# Nanobody variants against a Microbacterium cupredoxin

The target is a cupredoxin domain-containing protein from Microbacterium.

Target sequence: MKRLVAGTALALSAAVLAGCSSDTGVTPTGETTTVTVQVDGMHYTPAEIEVPVGDELVVEFENTGLDLHDISFGNGEASERLNPGDTETIEVGVVGEDMEFWCSVSNHREMGMEGMIVVTD

Starting nanobody, numbered sequentially rather than by an antibody scheme: QVQLQESGGGLVQAGGSLRLSCAASGSISSIYMMGWYRQAPGKEREFVAAISDELIAFYADSVKGRFTISRDNAKNTVYLQMNSLKPEDTAVYYCAVKLSEDDPTDYWGQGTQVTVSS

Structure prediction before any mutation:
């Protein structure tokens, strides 16, 4: 006896799962890109993150420096301010276009503490 | 220009103690942060401890209660007292400093080997 149960599960996979409103106009891929970002002085490593367009981005931020740092994203997601040695995982969301990220502590951004998420096809 | 010289590393039995020192020299008016990172073979460098010029200390969870960081601002020297050492503490220990809150560059020593045998 065969049934059509498969049709129910597949019908729910489409645009119903749009994760982030700031990424409008892109269809989520359903895949996740996870990237570790570390600190070196007043710089992120890496300072450029490539993400397939429509992927969910998860950033594992590690403060490998000697100062207070955070990481903020152009869509409003951000880490807490982290002491040296602390880590935080940030669910950035579905990325549909290039997006800046930066440190919002003091004048760190002005000193060069910023980076770019670059979407790829 | 700043030079960092670590000392005090060596071989020790598990459960033993070591005291690391790191002296900063060169053109230095003050030092904001001093600290220690470590790197075991095949692993990424990881935070151990740091201490501010106001003597506020930060520790990695893996070393809390066993390690104590301190500094002597008059000598521009940071210390790491390591007690109850475990084989997992085996690594090269690197001294690091940040001269001021606004300094975009951190300065690093060449490292000193700590080996904890079972």

Every structure here, and every rise, fall or lack of change in binding, is a computed estimate rather than a measurement.

## p.Pro104Phe/p.Asp106Phe

In the nanobody's CDR3, Pro104 rests on target Met42, sharing a backbone hydrogen bond with it, and Asp106 lies against target Leu66. Computed binding goes down sharply, and the variant cannot be placed reliably. The aromatic rings may crowd the interface, or the loop may need proline's rigidity.

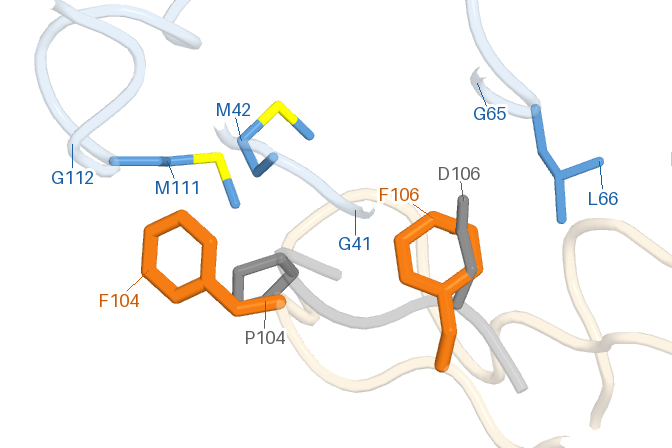
The p.Pro104Phe/p.Asp106Phe site near target Met42 and Leu66, with old side chains gray, new ones orange and target residues blue. Each close-up shows one of several predicted models, with close polar atoms joined by dashes; a bond that most other predictions lack is treated as absent in the text.

## p.Gly35Val/p.Ala96Val

Gly35 in CDR1 grazes target Leu66, while Ala96 in CDR3 packs against it. Computed binding goes down steeply, with no dependable pose. These small residues may leave room for the leucine that branched valines take away.

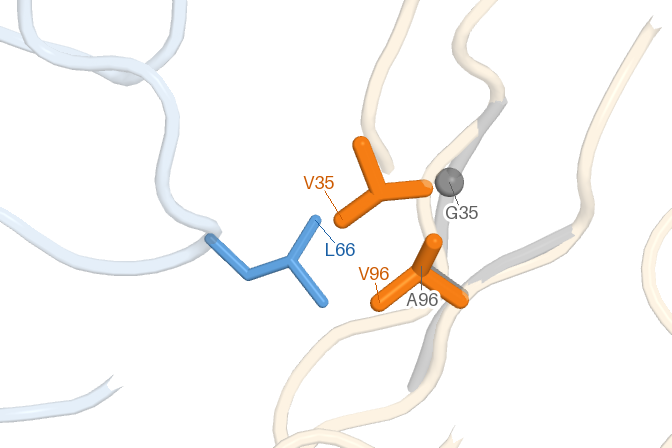
Target Leu66 with p.Gly35Val/p.Ala96Val overlaid on the earlier pose.

## p.Gly35Ser/p.Asp103Glu

Gly35 is only just in reach of target Leu66, as CDR3's Asp103 is of target Met42. Again computed binding goes far down and placement is uncertain. Even serine may be too large at 35, though the glutamate could also be responsible.

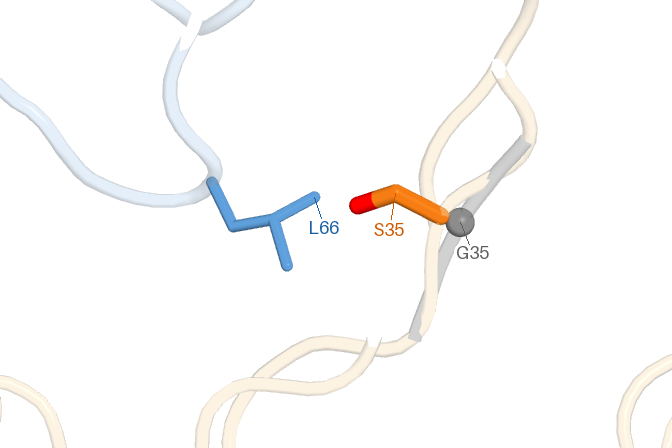
Target Leu66 with p.Gly35Ser overlaid on the earlier pose.

## p.Met33Asn/p.Lys98Arg

Met33 in CDR1 leans on target Leu66, and Lys98 in CDR3 on target Leu66 and Asp67. Computed binding goes up, making this variant the current lead.

Asn33 hydrogen-bonds to the target's Leu66 backbone and to Asp67. Arg98 forms a salt bridge with Asp67 and packs against it and target Met42, while nanobody Asp102 gains a hydrogen bond to target Asn107. Giving the target's carboxylate polar partners probably helps, although the replacements cannot be credited separately.

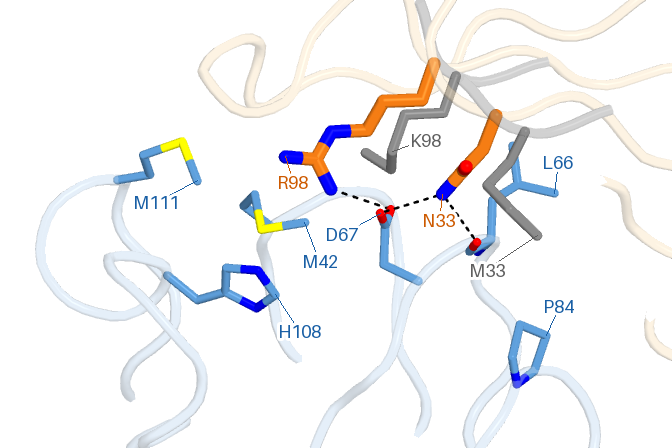
The p.Met33Asn/p.Lys98Arg site with target Met42, Leu66 and Asp67.

## p.Ser29Asp/p.Asp106Glu

Ser29 in CDR1 has no lasting target contact. Asp106 touches target Gly41 and Leu66, close to the like charge of target Asp67. Computed binding stays about level, so the lead is unchanged. Asp29 makes no steady contact either. Glu106 keeps Gly41 but sits near both target Asp40 and Asp67, presumably leaving the repulsion unrelieved.

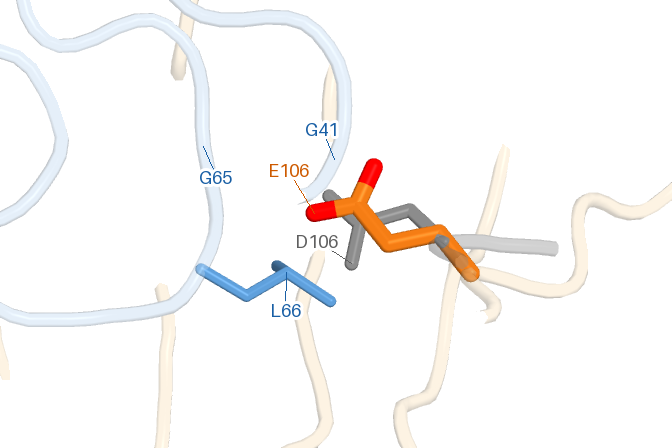
The p.Asp106Glu site with target Gly41, Gly65 and Leu66.

## p.Asn33Val/p.Asp102Phe

Asn33 hydrogen-bonds to the target's Leu66 backbone and Asp67, and Asp102 to target Asn107. With this pair, computed binding goes down. Val33 and Phe102 merely pack against Leu66 and Asn107, respectively, which suggests that nonpolar contact is a poor exchange for those bonds.

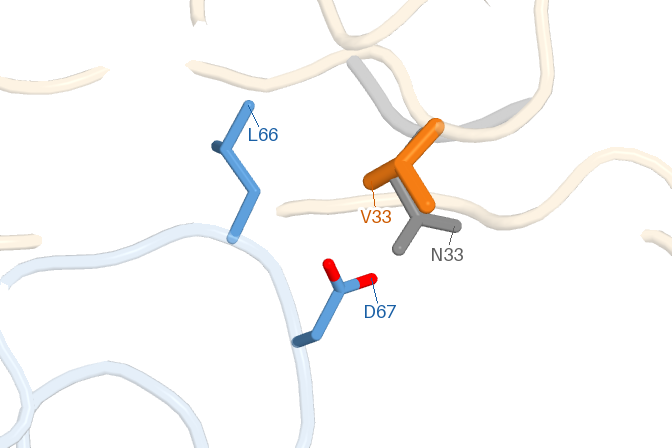
The p.Asn33Val site with target Leu66 and Asp67.

## p.Gly35Ser/p.Pro104Met

Gly35 brushes target Leu66, and Pro104 holds target Met42 through packing and a backbone hydrogen bond. Computed binding goes down heavily, and no trustworthy pose emerges. Crowding at 35 and a looser CDR3 are both plausible causes.

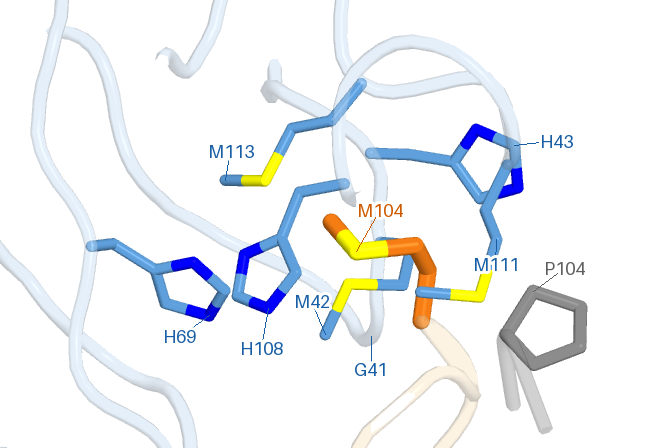
Target Gly41, Met42 and Met111 with p.Pro104Met overlaid on the earlier pose.

## p.Ser52Thr/p.Leu55Asp

Neither Ser52 nor Leu55, both in CDR2, touches the target consistently. Computed binding goes up, and both replacements join the current lead. Thr52 and Asp55 also lack steady contacts, so the interface does not explain the gain.

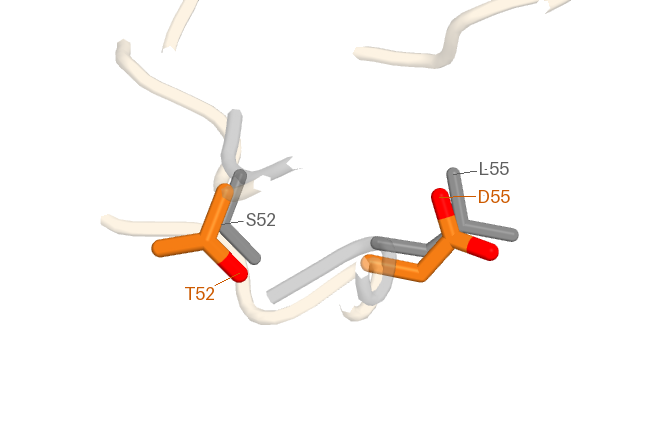
The p.Ser52Thr/p.Leu55Asp site, with no target residue near enough to draw.

## p.Glu54Asp/p.Asp106Glu

Glu54 in CDR2 makes no stable target contact, while Asp106 lies on target Gly41, near target Asp67. Computed binding goes up, and this variant becomes the current lead.

Asp54 remains out of steady contact. Glu106 keeps Gly41, and its nearby like charge is now target Asp40. Nanobody Asn33 and Tyr37 gain packing on target Leu66, and Phe47 on target Thr64. Meanwhile Ala96 eases off Leu66, Tyr37 loses its bond to the target's Gly65 backbone, and Glu44 is no longer near target Glu62. This resettling may explain the gain, but p.Asp106Glu brought none in its earlier pairing and cannot take sole credit.

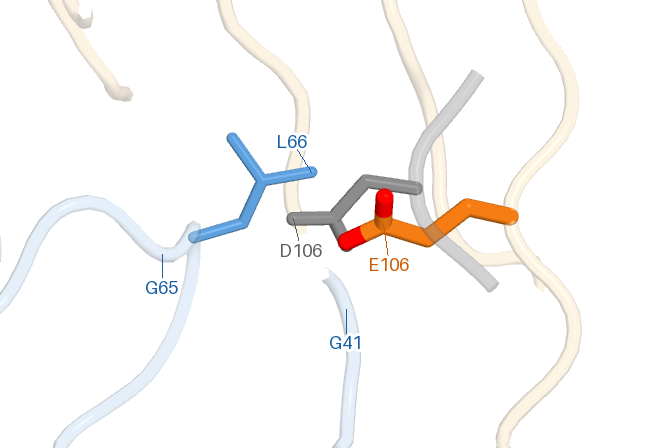
The p.Asp106Glu site beside target Gly41, Gly65 and Leu66.

## p.Ala96Met/p.Val97Met

Ala96 and Val97, at the base of CDR3, only skim target Leu66. Computed binding goes down markedly, without a reliable pose. The longer methionines may not fit, since light contact need not mean spare room.

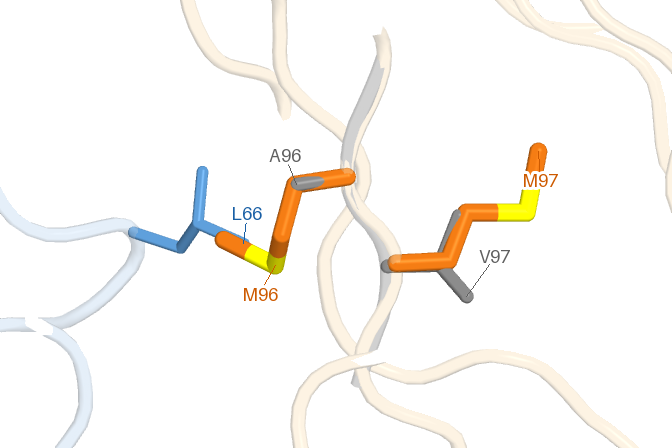
Target Leu66 with p.Ala96Met/p.Val97Met overlaid on the earlier pose.

## p.Tyr59Ser/p.Val97Tyr

Tyr59 in CDR2 lightly touches target Pro84 and Gly85, and Val97 grazes target Leu66. Computed binding goes a long way down, leaving the pose unresolved. Removing a ring at 59 or adding one at 97 might disturb the nanobody's own packing.

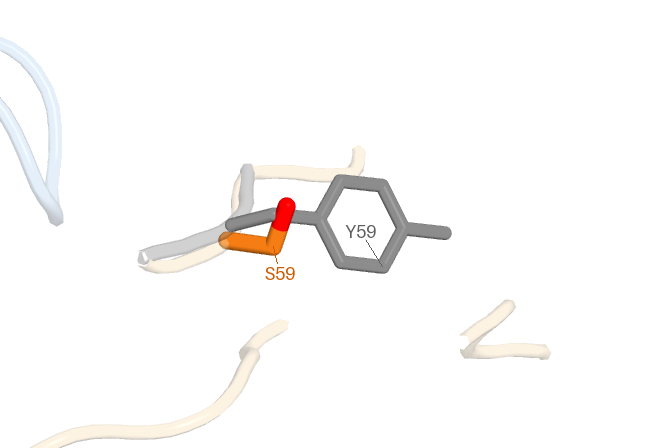
The p.Tyr59Ser replacement overlaid on the earlier pose, with no target residue near enough to draw.

## p.Gly35Ile/p.Arg98Lys

Gly35 sits at the edge of target Leu66, and Arg98 is salt-bridged to target Asp67. Computed binding goes down severely, with no credible placement. Lysine was compatible with a pose in the starting design, so isoleucine's bulk is the likelier culprit.

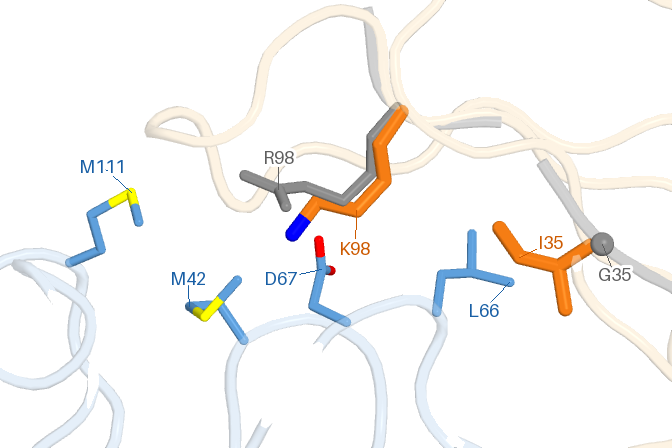
Target Met42, Leu66 and Asp67 with p.Gly35Ile/p.Arg98Lys overlaid on the earlier pose.

## p.Ala96Val/p.Val97Leu

Both original residues make only glancing contact with target Leu66. Despite the modest size changes, computed binding goes down sharply. Val96 packs on Leu66 and Leu97 still only grazes it, while nanobody Tyr37 loses its packing there. The valine may displace a more useful contact.

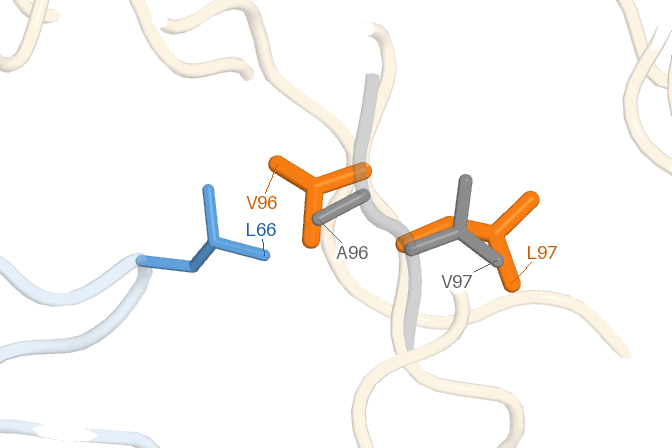
The p.Ala96Val/p.Val97Leu site with target Leu66.

## p.Ala96Val/p.Glu106Asp

Ala96 brushes target Leu66, and Glu106 rests on target Gly41, near target Asp40. Computed binding goes down.

Val96 packs on Leu66. Asp106 hydrogen-bonds to the Gly41 backbone but lies near both target Asp40 and Asp67. Nanobody Tyr37 and Pro104 regain bonds to the backbone of target Gly65 and Met42, respectively, yet Tyr37 and Ala50 lose packing on Leu66, and Phe47 on target Thr64. Lost packing and added repulsion apparently outweigh the hydrogen bonds.

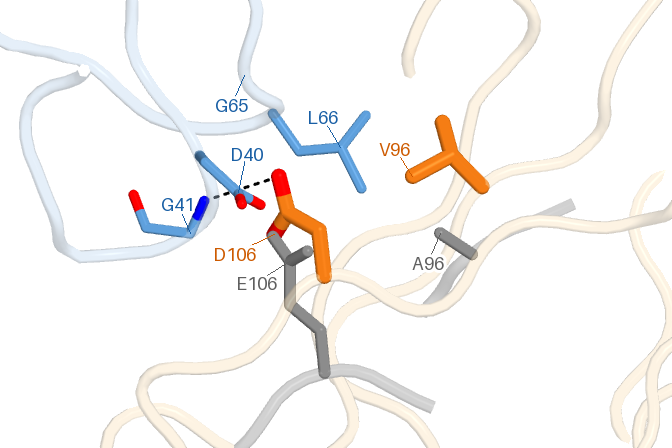
The p.Ala96Val/p.Glu106Asp site with target Asp40, Gly41 and Leu66.

## p.Phe58Thr/p.Pro104Ile

Phe58 in CDR2 covers target Asn83 and Pro84, while Pro104 lies against target Met42 and Met111. Here computed binding goes down substantially.

Ile104 keeps the methionine contacts and adds a backbone hydrogen bond to Met42, but Thr58 scarcely reaches its partners. Nanobody Tyr37 and Ala50 also lose packing on target Leu66, and Phe47 on target Thr64. Losing the ring at 58 may be the larger cost.

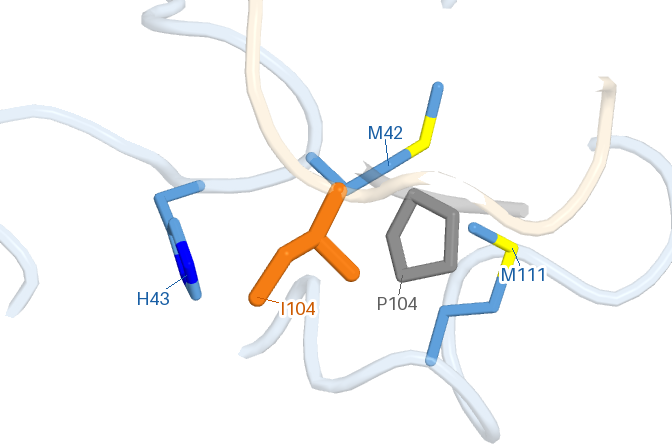
The p.Pro104Ile site with target Met42, His43 and Met111.

## p.Phe58His/p.Arg98Tyr

Phe58 rests on target Asn83 and Pro84, and Arg98 pairs with target Asp67. Computed binding goes down steeply, and the nanobody shifts position. His58 meets target Leu68 and Pro84, while Tyr98 lies against target Gly41, Met42 and Met111. Neutral tyrosine cannot form the salt bridge, which probably helped anchor the previous pose.

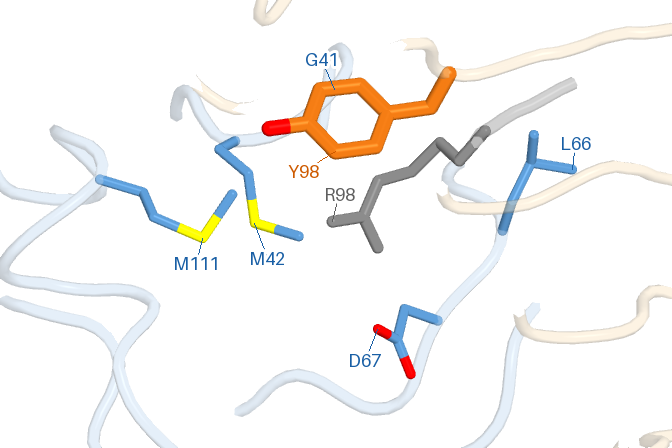
The p.Arg98Tyr site with target Gly41, Met42, Asp67 and Met111.

## p.Asp102Ser/p.Pro104Asn

Asp102 now only grazes target Asn107 and Met111, while Pro104 packs on target Met42 and Met111. Computed binding goes far down, in a shifted pose.

Ser102 has no steady contact, and Asn104 leaves the methionines to hydrogen-bond with target Asp40 and the Gly41 backbone. Nanobody Tyr32 bonds to target Asp67 in place of Asn33, and Tyr37 loses its bond to the target's Thr64 backbone. A polar amide seems ill suited to the methionine patch.

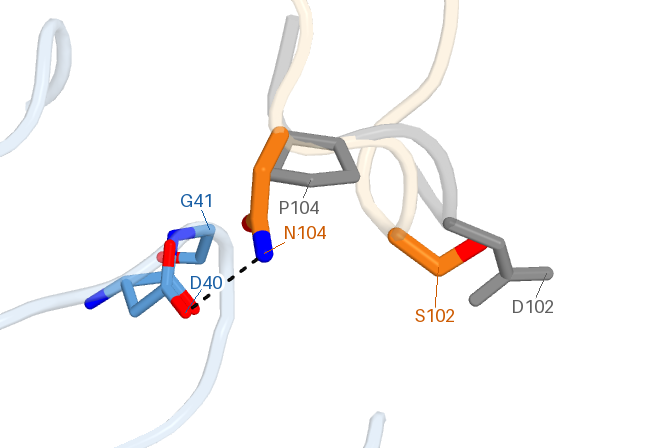
The p.Asp102Ser/p.Pro104Asn site with target Asp40 and Gly41, the old binder overlaid on the new pose.

## p.Ala96Leu/p.Val97Trp

Ala96 and Val97 each touch target Leu66 faintly. Computed binding goes down by a wide margin, and the complex cannot be modelled with confidence. As with other enlargements here, crowding is a likely cause.

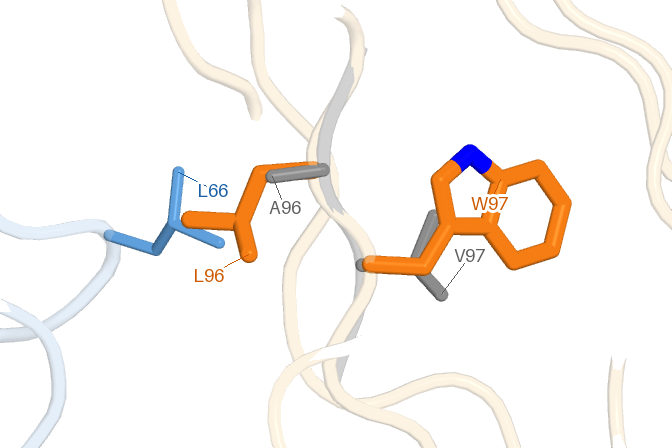
Target Leu66 with p.Ala96Leu/p.Val97Trp overlaid on the earlier pose.

## What the predictions favor

The best design carries p.Met33Asn/p.Ser52Thr/p.Glu54Asp/p.Leu55Asp/p.Lys98Arg/p.Asp106Glu. Its computed binding is far above the start's, and its interface is predicted with confidence.

Final sequence: QVQLQESGGGLVQAGGSLRLSCAASGSISSIYNMGWYRQAPGKEREFVAAITDDDIAFYADSVKGRFTISRDNAKNTVYLQMNSLKPEDTAVYYCAVRLSEDDPTEYWGQGTQVTVSS

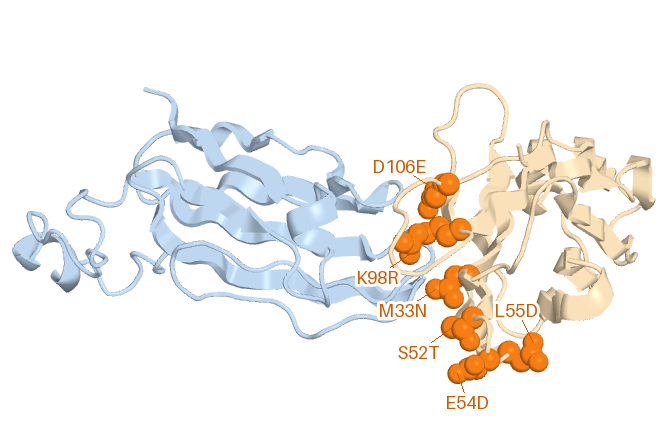
The whole final complex, with the target pale blue, the nanobody pale orange and side chains that differ from the start as orange spheres.

The predictions favor polar partners for target Asp67: a hydrogen-bonding asparagine at nanobody position 33 and a positively charged arginine at 98. Target Leu66 is best met by Asn33, Tyr37 and Ala50, with Gly35, Ala96 and Val97 left as they are. Every variant enlarging those last residues fares worse, though each also carries another replacement.

Aromatic side chains suit the neighbouring surface, with Phe47 on target Thr64, Pro84 and Gly85, and Phe58 on target Asn83 and Pro84. Tyr37 also bonds to the Thr64 backbone, framework Arg45 forms a salt bridge with target Asp40, and compact, nonpolar Pro104 fits target Met42 and Met111. Glu106 is tolerated on target Gly41 despite nearby Asp40, while the replacements at 52, 54 and 55 have no evident contact role.

The models argue against adding bulk beside target Leu66, giving up the polar bonds to Asp67, and replacing Phe58 or Pro104.